Interviewer: The target is UniProt Q9Y6X5: LPPKLLLVSFDGFRADYLKNYEFPHLQNFIKEGVLVEHVKNVFITKTFPNHYSIVTGLYEESHGIVANSMYDAVTKKHFSDSNDKDPFWWNEAVPIWVTNQLQENRSSAAAMWPGTDVPIHDTISSYFMNYNSSVSFEERLNNITMWLNNSNPPVTFATLYWEEPDASGHKYGPEDKENMSRVLKKIDDLIGDLVQRLKMLGLWENLNVIITSDHGMTQCSQDRLINLDSCIDHSYYTLIDLSPVAAILPKINRTEVYNKLKNCSPHMNVYLKEDIPNRFYYQHNDRIQPIILVADEGWTIVLNESSQKLGDHGYDNSLPSMHPFLAAHGPAFHKGYKHSTINIVDIYPMMCHILGLKPHPNNGTFGHTKCLLVDQWCI

The starting nanobody is: EVQLVESGGGVVQPGRSLRLSCAASGFTFDDYAMHWVRQAPGKGLEWIGNIYHSGSKFYNPSLKSLVTISRDDSTNTLYLQMNSLRAEDTAIYYCARGYTVYFRSGDYQTKFDYWGKGTLVTVSS

Computed backbone of the complex, before any changes:
Amino acid sequence: LPPKLLLVSFDGFRADYLKNYEFPHLQNFIKEGVLVEHVKNVFITKTFPNHYSIVTGLYEESHGIVANSMYDAVTKKHFSDSNDKDPFWWNEAVPIWVTNQLQENRSSAAAMWPGTDVPIHDTISSYFMNYNSSVSFEERLNNITMWLNNSNPPVTFATLYWEEPDASGHKYGPEDKENMSRVLKKIDDLIGDLVQRLKMLGLWENLNVIITSDHGMTQCSQDRLINLDSCIDHSYYTLIDLSPVAAILPKINRTEVYNKLKNCSPHMNVYLKEDIPNRFYYQHNDRIQPIILVADEGWTIVLNESSQKLGDHGYDNSLPSMHPFLAAHGPAFHKGYKHSTINIVDIYPMMCHILGLKPHPNNGTFGHTKCLLVDQWCI
Amino acid sequence: EVQLVESGGGVVQPGRSLRLSCAASGFTFDDYAMHWVRQAPGKGLEWIGNIYHSGSKFYNPSLKSLVTISRDDSTNTLYLQMNSLRAEDTAIYYCARGYTVYFRSGDYQTKFDYWGKGTLVTVSS
Repeated sequence: LPPKLLLVSFDGFRADYLKNYEFPHLQNFIKEGVLVEHVKNVFITKTFPNHYSIVTGLYEESHGIVANSMYDAVTKKHFSDSNDKDPFWWNEAVPIWVTNQLQENRSSAAAMWPGTDVPIHDTISSYFMNYNSSVSFEERLNNITMWLNNSNPPVTFATLYWEEPDASGHKYGPEDKENMSRVLKKIDDLIGDLVQRLKMLGLWENLNVIITSDHGMTQCSQDRLINLDSCIDHSYYTLIDLSPVAAILPKINRTEVYNKLKNCSPHMNVYLKEDIPNRFYYQHNDRIQPIILVADEGWTIVLNESSQKLGDHGYDNSLPSMHPFLAAHGPAFHKGYKHSTINIVDIYPMMCHILGLKPHPNNGTFGHTKCLLVDQWCI
Repeated sequence: EVQLVESGGGVVQPGRSLRLSCAASGFTFDDYAMHWVRQAPGKGLEWIGNIYHSGSKFYNPSLKSLVTISRDDSTNTLYLQMNSLRAEDTAIYYCARGYTVYFRSGDYQTKFDYWGKGTLVTVSS
């Protein structure tokens, strides 16, 4: 029987939620499997880039999904949540579901994972859902489990995406214990439903399941705003993305725009593209704009208005508040093993190993995750 | 059934203060952000501001110096305090129940699913 893998993401699940809230169902999942307490994600710590990094093993500059809002100056194309279907954006890398589906007698399935409703290198999963945030978790799960039971050709790799706790994290902020406790309890119940459904369908014993996330969440405040309009006139630049990493395309001399911005706030770093810190691996792609602004944790860049977000992400990937976790269970994984940290790009070569796929060139290190796997010597 | 009933409108002289109330019923008041919106004669709707259950407040920057929004969750009542009123503040003032949808992109959209009938404020000498 070919190995099977289900990759699940709960958007915006901050790593320390695990120790600060109760998760009876997730803790049972971890007890019988493995936990990685912190996953160091890629900069910028946004949804589209980090989901694509998980499935390609690449830094954002290498896979080309460099933000949730992008502009390509050569083609004049714009990318956004509502305009993400052009394969142009996605074709700088080969995600694992494409590699998997091109194998003999294998197919891939997807329930809402970013990019899975786009034909990438002229290949789209045999089973997928067009993105629609109104579709319930239960319906997503029903489709995924139905497709995993379809054996011709068998689905060997499946993805499942859910928007919480990201949406509630934006709404309440991670410091709102009452509301976040209620939200996280609902998510734990969904994890319980997932496991129970897999058991009821006879999938649980032979399916590898990874539960992870793309980033965390930090608290914001109306007392921590950076007003760009007080520093620079709109007419001097085109705004590609705003907060917490602003992407600035100058309309006048770049140095003049930089000089107007560099002293705008002590709570914001202003970088010329060539000066972006090397540790971000965020420089070598034309979709990265000539000037970026990086707000300090908990600060929000605005255009002379308030923000309706009480929590946000996108900040420096060294911040623990930006880090998600990873848990996994299945025949490939140890039981009861806990690991402290991996890089999010390490998930891809591990998944390729589990599925018997040859990984494309990538930034992950298989050695970082081999202790999670029963078939590897952990030295 | 959701109901929002504004009160406290009327005729007021320029430079004076006025407090509007909105009585809410038919839903769990403290689960929702509550908003004030106004419409001057011959003009479109103008958002004044909101207040969340947490007490966090957001104002239209052009009106920020004029207004204060508060809520009393024990009486299910929303308030709008207006100071130093001007003739241009003559409008129908609406209470609205809102919720904000947060997208995976980090963008958001605020929707208003229930509105009161409004209360008229006339600022004239």

What is the site like?

Designer: Numbering each chain sequentially, the target offers helical residues including A167, H170, K171 and Y172, and loops bearing N68, D81, D84, Q222 and N304 to L310. All structures and binding effects here are computed, not measured. The starting nanobody has no reliable pose.

Interviewer: What do A33->T in the binder's CDR1 and Y102->W in CDR3 do?

Designer: Predicted binding is about unchanged. Both side chains grow, but no dependable pose emerges, so the start remains the running best.

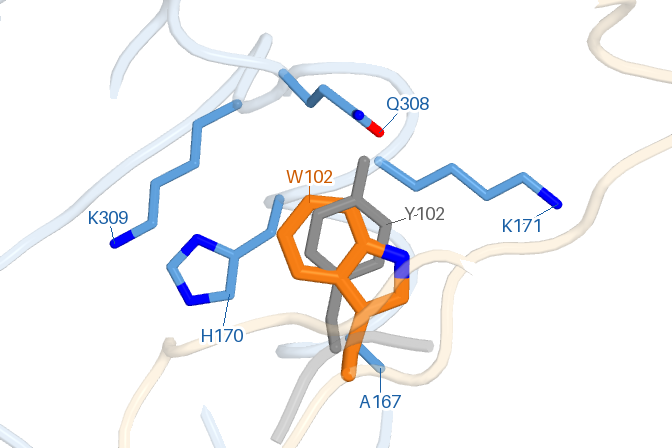
Y102->W beside target A167, H170, K171, Q308 and K309, with the old side chain gray, the new orange and target residues blue. Here and below, any dashes link polar atoms that lie close in one sampled model; the text counts only contacts that most of the models share.

Interviewer: And K57->T in CDR2 with F103->L in CDR3?

Designer: Predicted binding stays just as poor. Removing a positive charge and an aromatic ring leaves the binder unplaced.

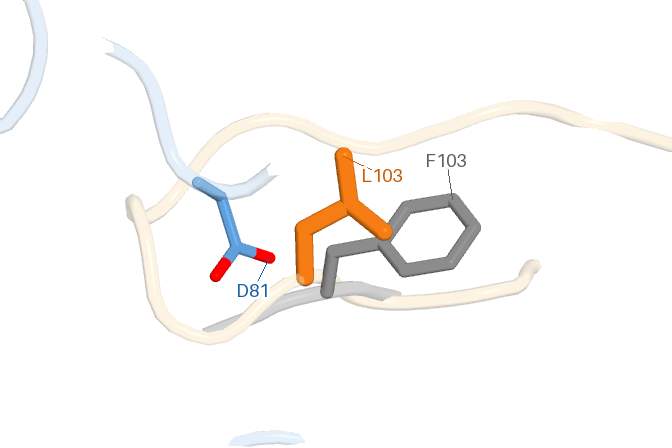
F103->L beside target D81.

Interviewer: What about Y102->W alone?

Designer: Again predicted binding is unchanged. The larger ring cannot establish a pose by itself.

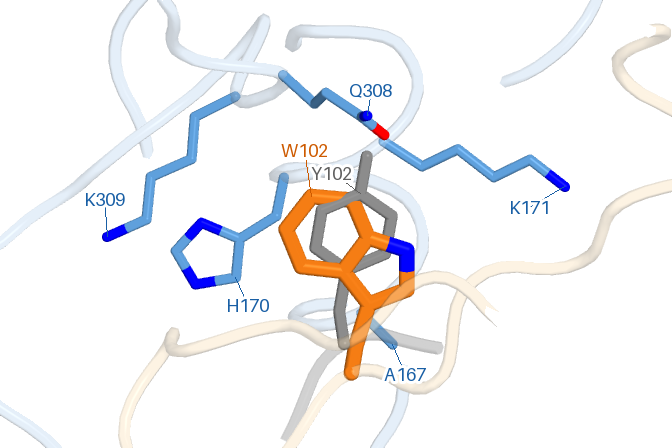
Y102->W with target A167, H170, K171, Q308 and K309.

Interviewer: Y52->Q in CDR2, with Y102->I and R104->H in CDR3?

Designer: This mutant leaves predicted binding equally weak, with no trustworthy contacts to interpret. The start still stands.

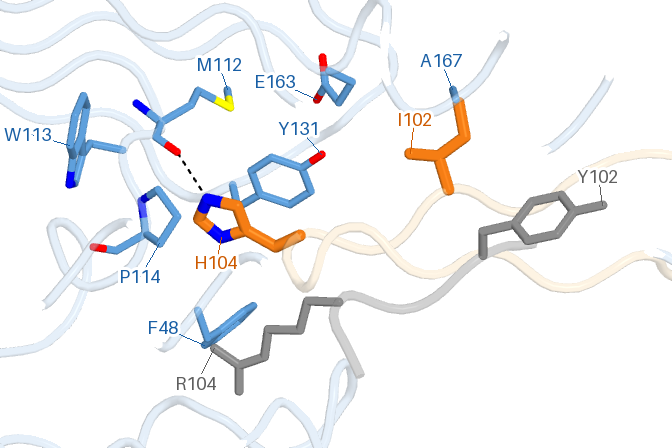
R104->H and Y102->I near target F48, Y131 and A167, with the old binder overlaid on the new pose.

Interviewer: How about H53->E and K57->T in CDR2, plus Q109->K in CDR3?

Designer: Predicted binding is improved, making this the running best. A pose appears, with binder E53 forming a salt bridge to target K171. T57 only grazes target Q222, and K109 has no stable partner. The new charge pair is the likeliest cause, though no mutant isolates it.

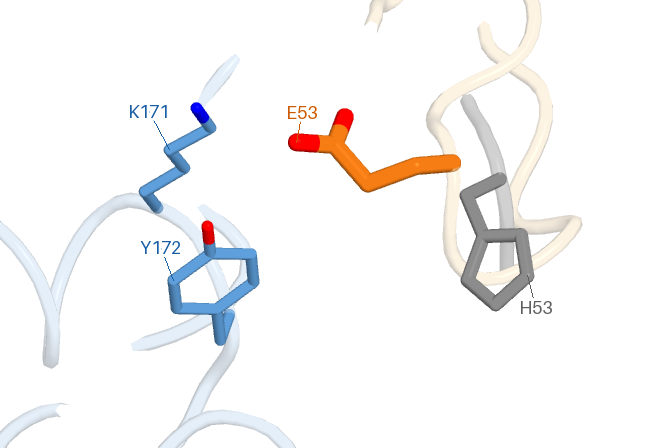
H53->E beside target K171 and Y172.

Interviewer: What follows from D107->E and K109->Q in CDR3?

Designer: Predicted binding is reduced, so neither is kept. The pose becomes uncertain, yet neither original residue touches the target steadily, so the contacts don't explain the loss.

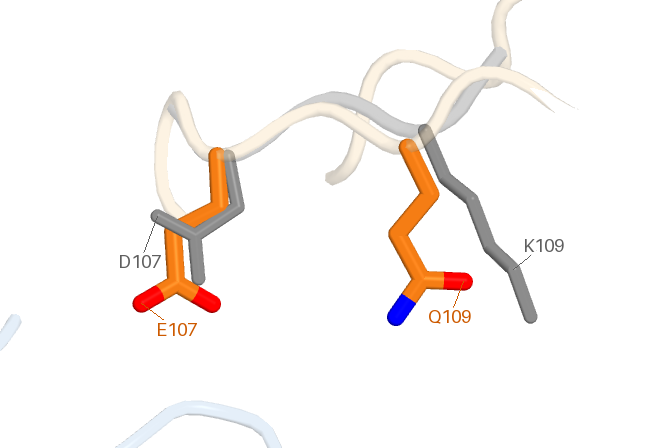
K109->Q and D107->E, with no target residue close enough to draw.

Interviewer: And Y99->E with Y102->W, both in CDR3?

Designer: The pair improves predicted binding and is carried forward. Binder Y102 lies against target A167, H170, K171 and K309 and hydrogen-bonds to the Q308 backbone. Tryptophan gives up that bond but keeps the packing, and its broader ring may better cover the lysines' hydrocarbon stems. Elsewhere, binder E53 gains a hydrogen bond to target Y172, and binder R104 gains hydrogen bonding to target D81. Position 99 has no lasting contact either way, but could contribute indirectly.

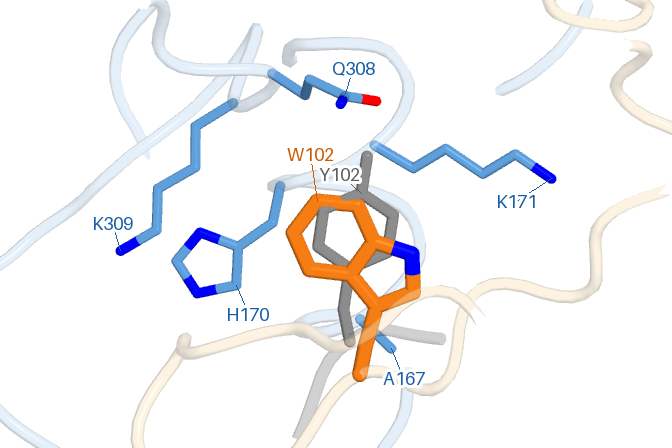
Y102->W among target A167, H170, K171, Q308 and K309.

Interviewer: What of N50->S and S54->V in CDR2, with W102->A?

Designer: Predicted binding is greatly reduced, and the mutant is dropped. Beforehand, binder N50 hydrogen-bonds to target Q308, S54 brushes target D176 and N179, and W102 covers its patch. Afterwards there is no credible pose. Losing the ring plausibly matters, but the other mutations may share the blame.

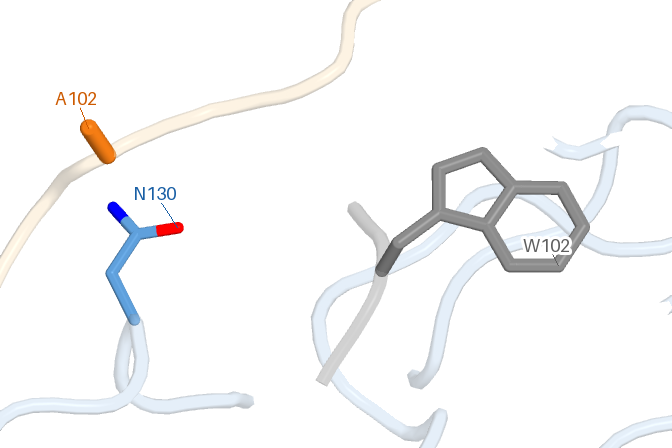
W102->A and target N130, with the old binder overlaid on the new pose.

Interviewer: T57->H, F103->L, D107->E and K109->Q together?

Designer: They give improved predicted binding and a new running best. Position 57, by now out of contact, gains a backbone hydrogen bond to target Q222. Where D107 only skims target K309, the longer glutamate reaches it for a salt bridge. Residue 103 still grazes target D81 and D166, 109 stays free, and E53 loses its bond to target Y172. The same mutations at 107 and 109 hurt earlier, so their effect seems to depend on the surrounding sequence.

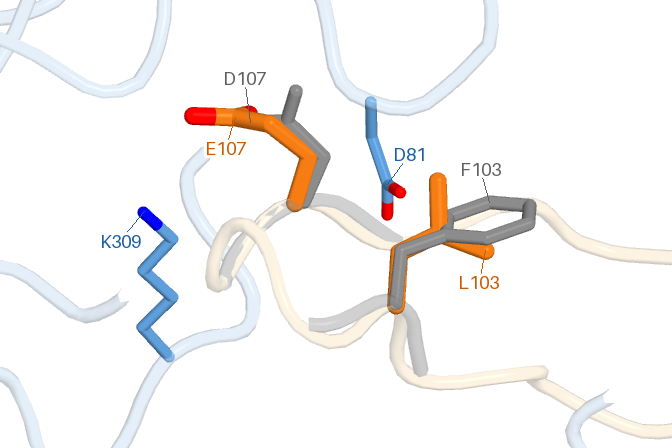
F103->L and D107->E with target D81 and K309.

Interviewer: What does S105->T in CDR3 do?

Designer: It leaves predicted binding essentially unchanged, so serine stays. Both residues nestle against target N68 and D81. Threonine adds target F48, and E53 regains target Y172, but backbone bonds to D81 and binder E107's salt bridge disappear. Gains and losses may cancel.

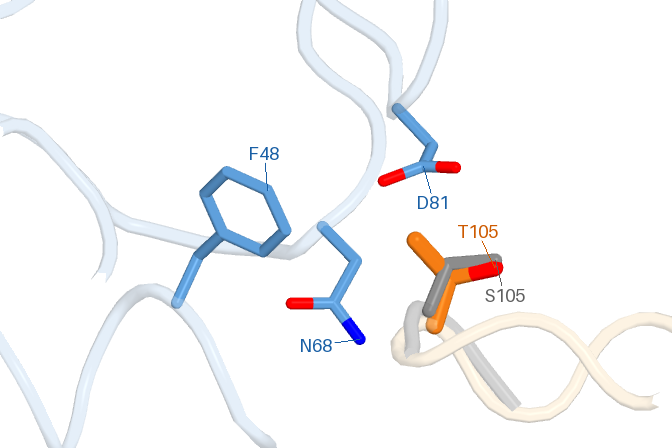
S105->T beside target F48, N68 and D81.

Interviewer: And S56->D with H57->K in CDR2?

Designer: Predicted binding is much the same, and neither is retained. Aspartate sits more closely against target L310 than serine does, while position 57 loses its bond to target Q222.

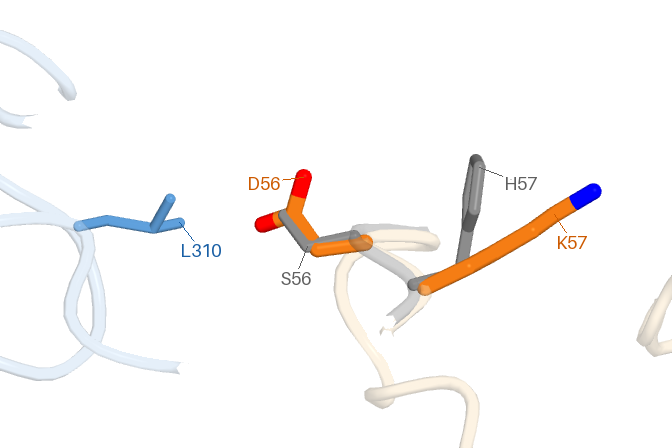
S56->D and H57->K near target L310.

Interviewer: L103->K with S105->T?

Designer: There is no real change in predicted binding, and the running best holds. Lysine, despite its charge, only brushes target D81 and D166, as leucine does. T105 again adds target F48, but backbone bonds to target N68 and D81 go, as do contacts from binder E107 and Y108 to target K309.

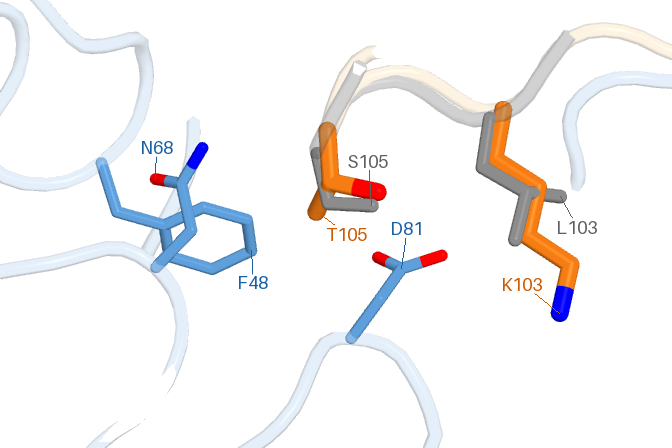
S105->T and L103->K with target F48, N68 and D81.

Interviewer: What if L103->K accompanies H57->K?

Designer: Predicted binding is about unchanged, so neither is adopted. Position 103 remains peripheral. The bond to target Q222 and the salt bridge to target K309 both vanish, suggesting that neither is essential.

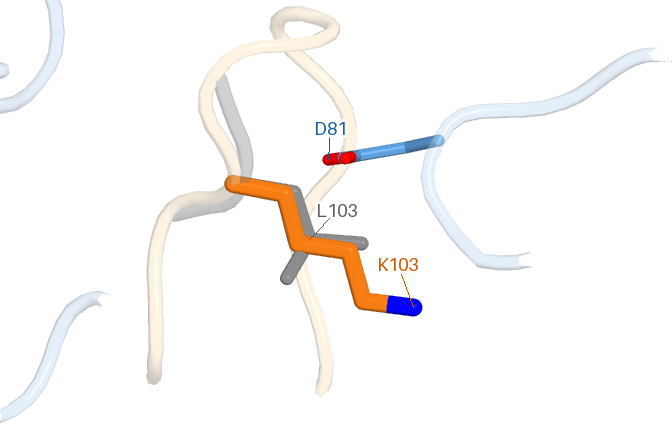
L103->K beside target D81.

Interviewer: How do A33->T and S54->T fare?

Designer: Predicted binding is improved, and both join the running best. Neither position has a steady contact beforehand. Now T33 lightly touches target K171 and T54 rests on target Y172, perhaps helped by its extra methyl group. Binder E53 recovers its bond to Y172, framework W47 meets target Q308, and binder Y52 shifts its hydrogen bond to that glutamine's backbone. A33->T makes no evident difference in the earlier unposed mutant, but its share here is unresolved.

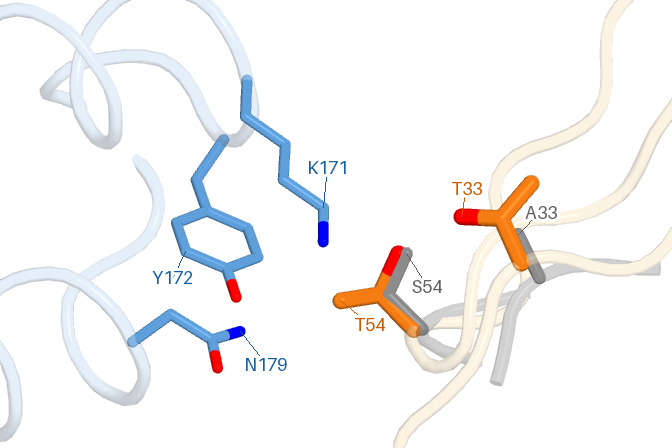
S54->T and A33->T with target K171, Y172 and N179.

Interviewer: And E107->R with T110->I in CDR3?

Designer: Predicted binding stays level, and neither is kept. In the running best, neither E107 nor T110 now holds a steady contact. Arginine hydrogen-bonds to target S69, and isoleucine skims target Q308. Binder L103 and S105 gain contacts with target D81 while R104 loses its own, which looks like an even trade.

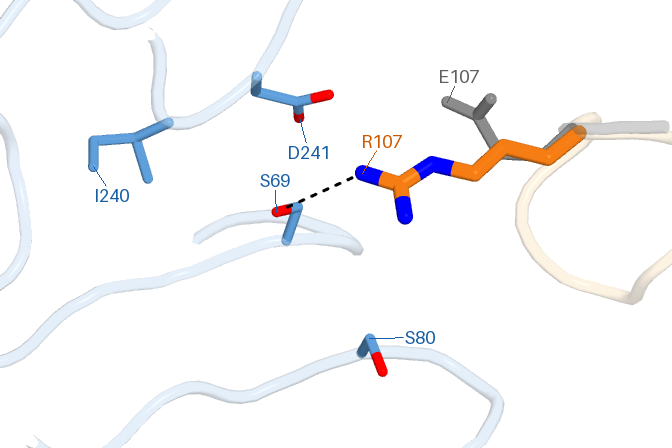
E107->R with target S69, S80, I240 and D241.

Interviewer: What does S105->T do in this background?

Designer: Predicted binding is again roughly unchanged, so serine remains. Threonine picks up target F48 but loses its backbone bond to target D81, while binder R104 loses its hydrogen bonds to D81 and its packing against target Y161.

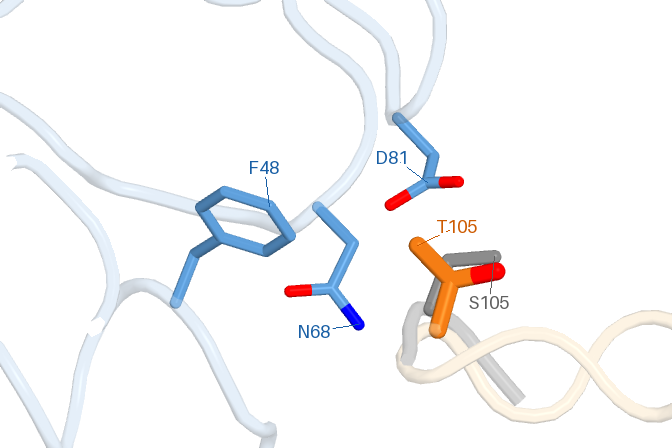
S105->T among target F48, N68 and D81.

Interviewer: And W102->V?

Designer: Predicted binding is sharply reduced, so tryptophan stays. Its packing across target A167, H170, K171 and K309 gives way to no reliable pose at all. Valine is also hydrophobic, so the ring's size and flat shape probably matter.

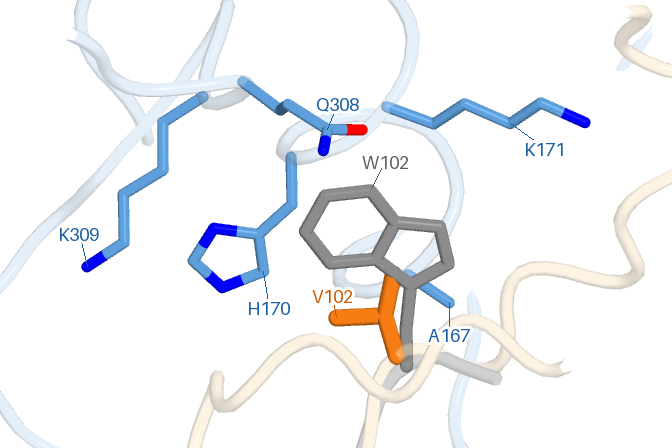
W102->V with target A167, H170, K171, Q308 and K309.

Interviewer: Which design is best overall?

Designer: The one carrying A33->T, H53->E, S54->T, K57->H, Y99->E, Y102->W, F103->L and D107->E. Its predicted binding is greatly improved over the start, with moderate confidence in the modelled interface.

Its sequence is: EVQLVESGGGVVQPGRSLRLSCAASGFTFDDYTMHWVRQAPGKGLEWIGNIYETGSHFYNPSLKSLVTISRDDSTNTLYLQMNSLRAEDTAIYYCARGETVWLRSGEYQTKFDYWGKGTLVTVSS

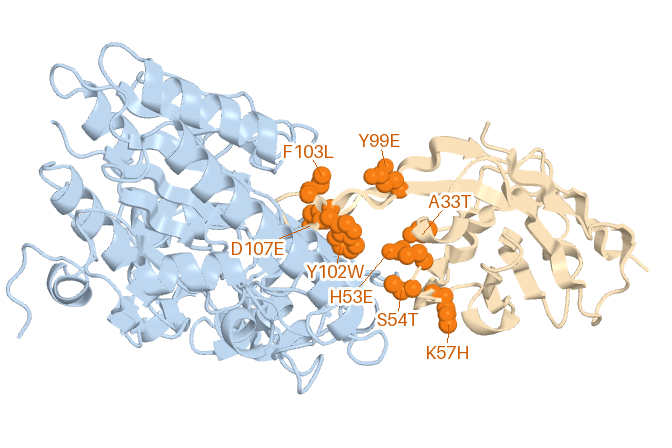
The whole final complex, with the target pale blue, the binder pale orange and side chains that differ from the start as orange spheres.

Interviewer: What does this target want from a binder?

Designer: The predictions favor a large aromatic at binder position 102, with glutamate at 53 and threonine at 54 facing target K171 and Y172. The evidence for 53 and 54 comes only from combined mutations.

Unmutated residues carry much of the remaining interface. Binder R104 forms salt bridges with target D81 and D84 amid the target's aromatic F48, Y131 and Y161, and the small S105 makes backbone bonds to target N68 and D81. Binder W47, N50, Y52, F58 and Y108 gather around target Q308.

Positions 57, 103 and 107 appear more tolerant, and threonine at 105 brings no net predicted gain. Above all, the predictions favor avoiding a small side chain at 102.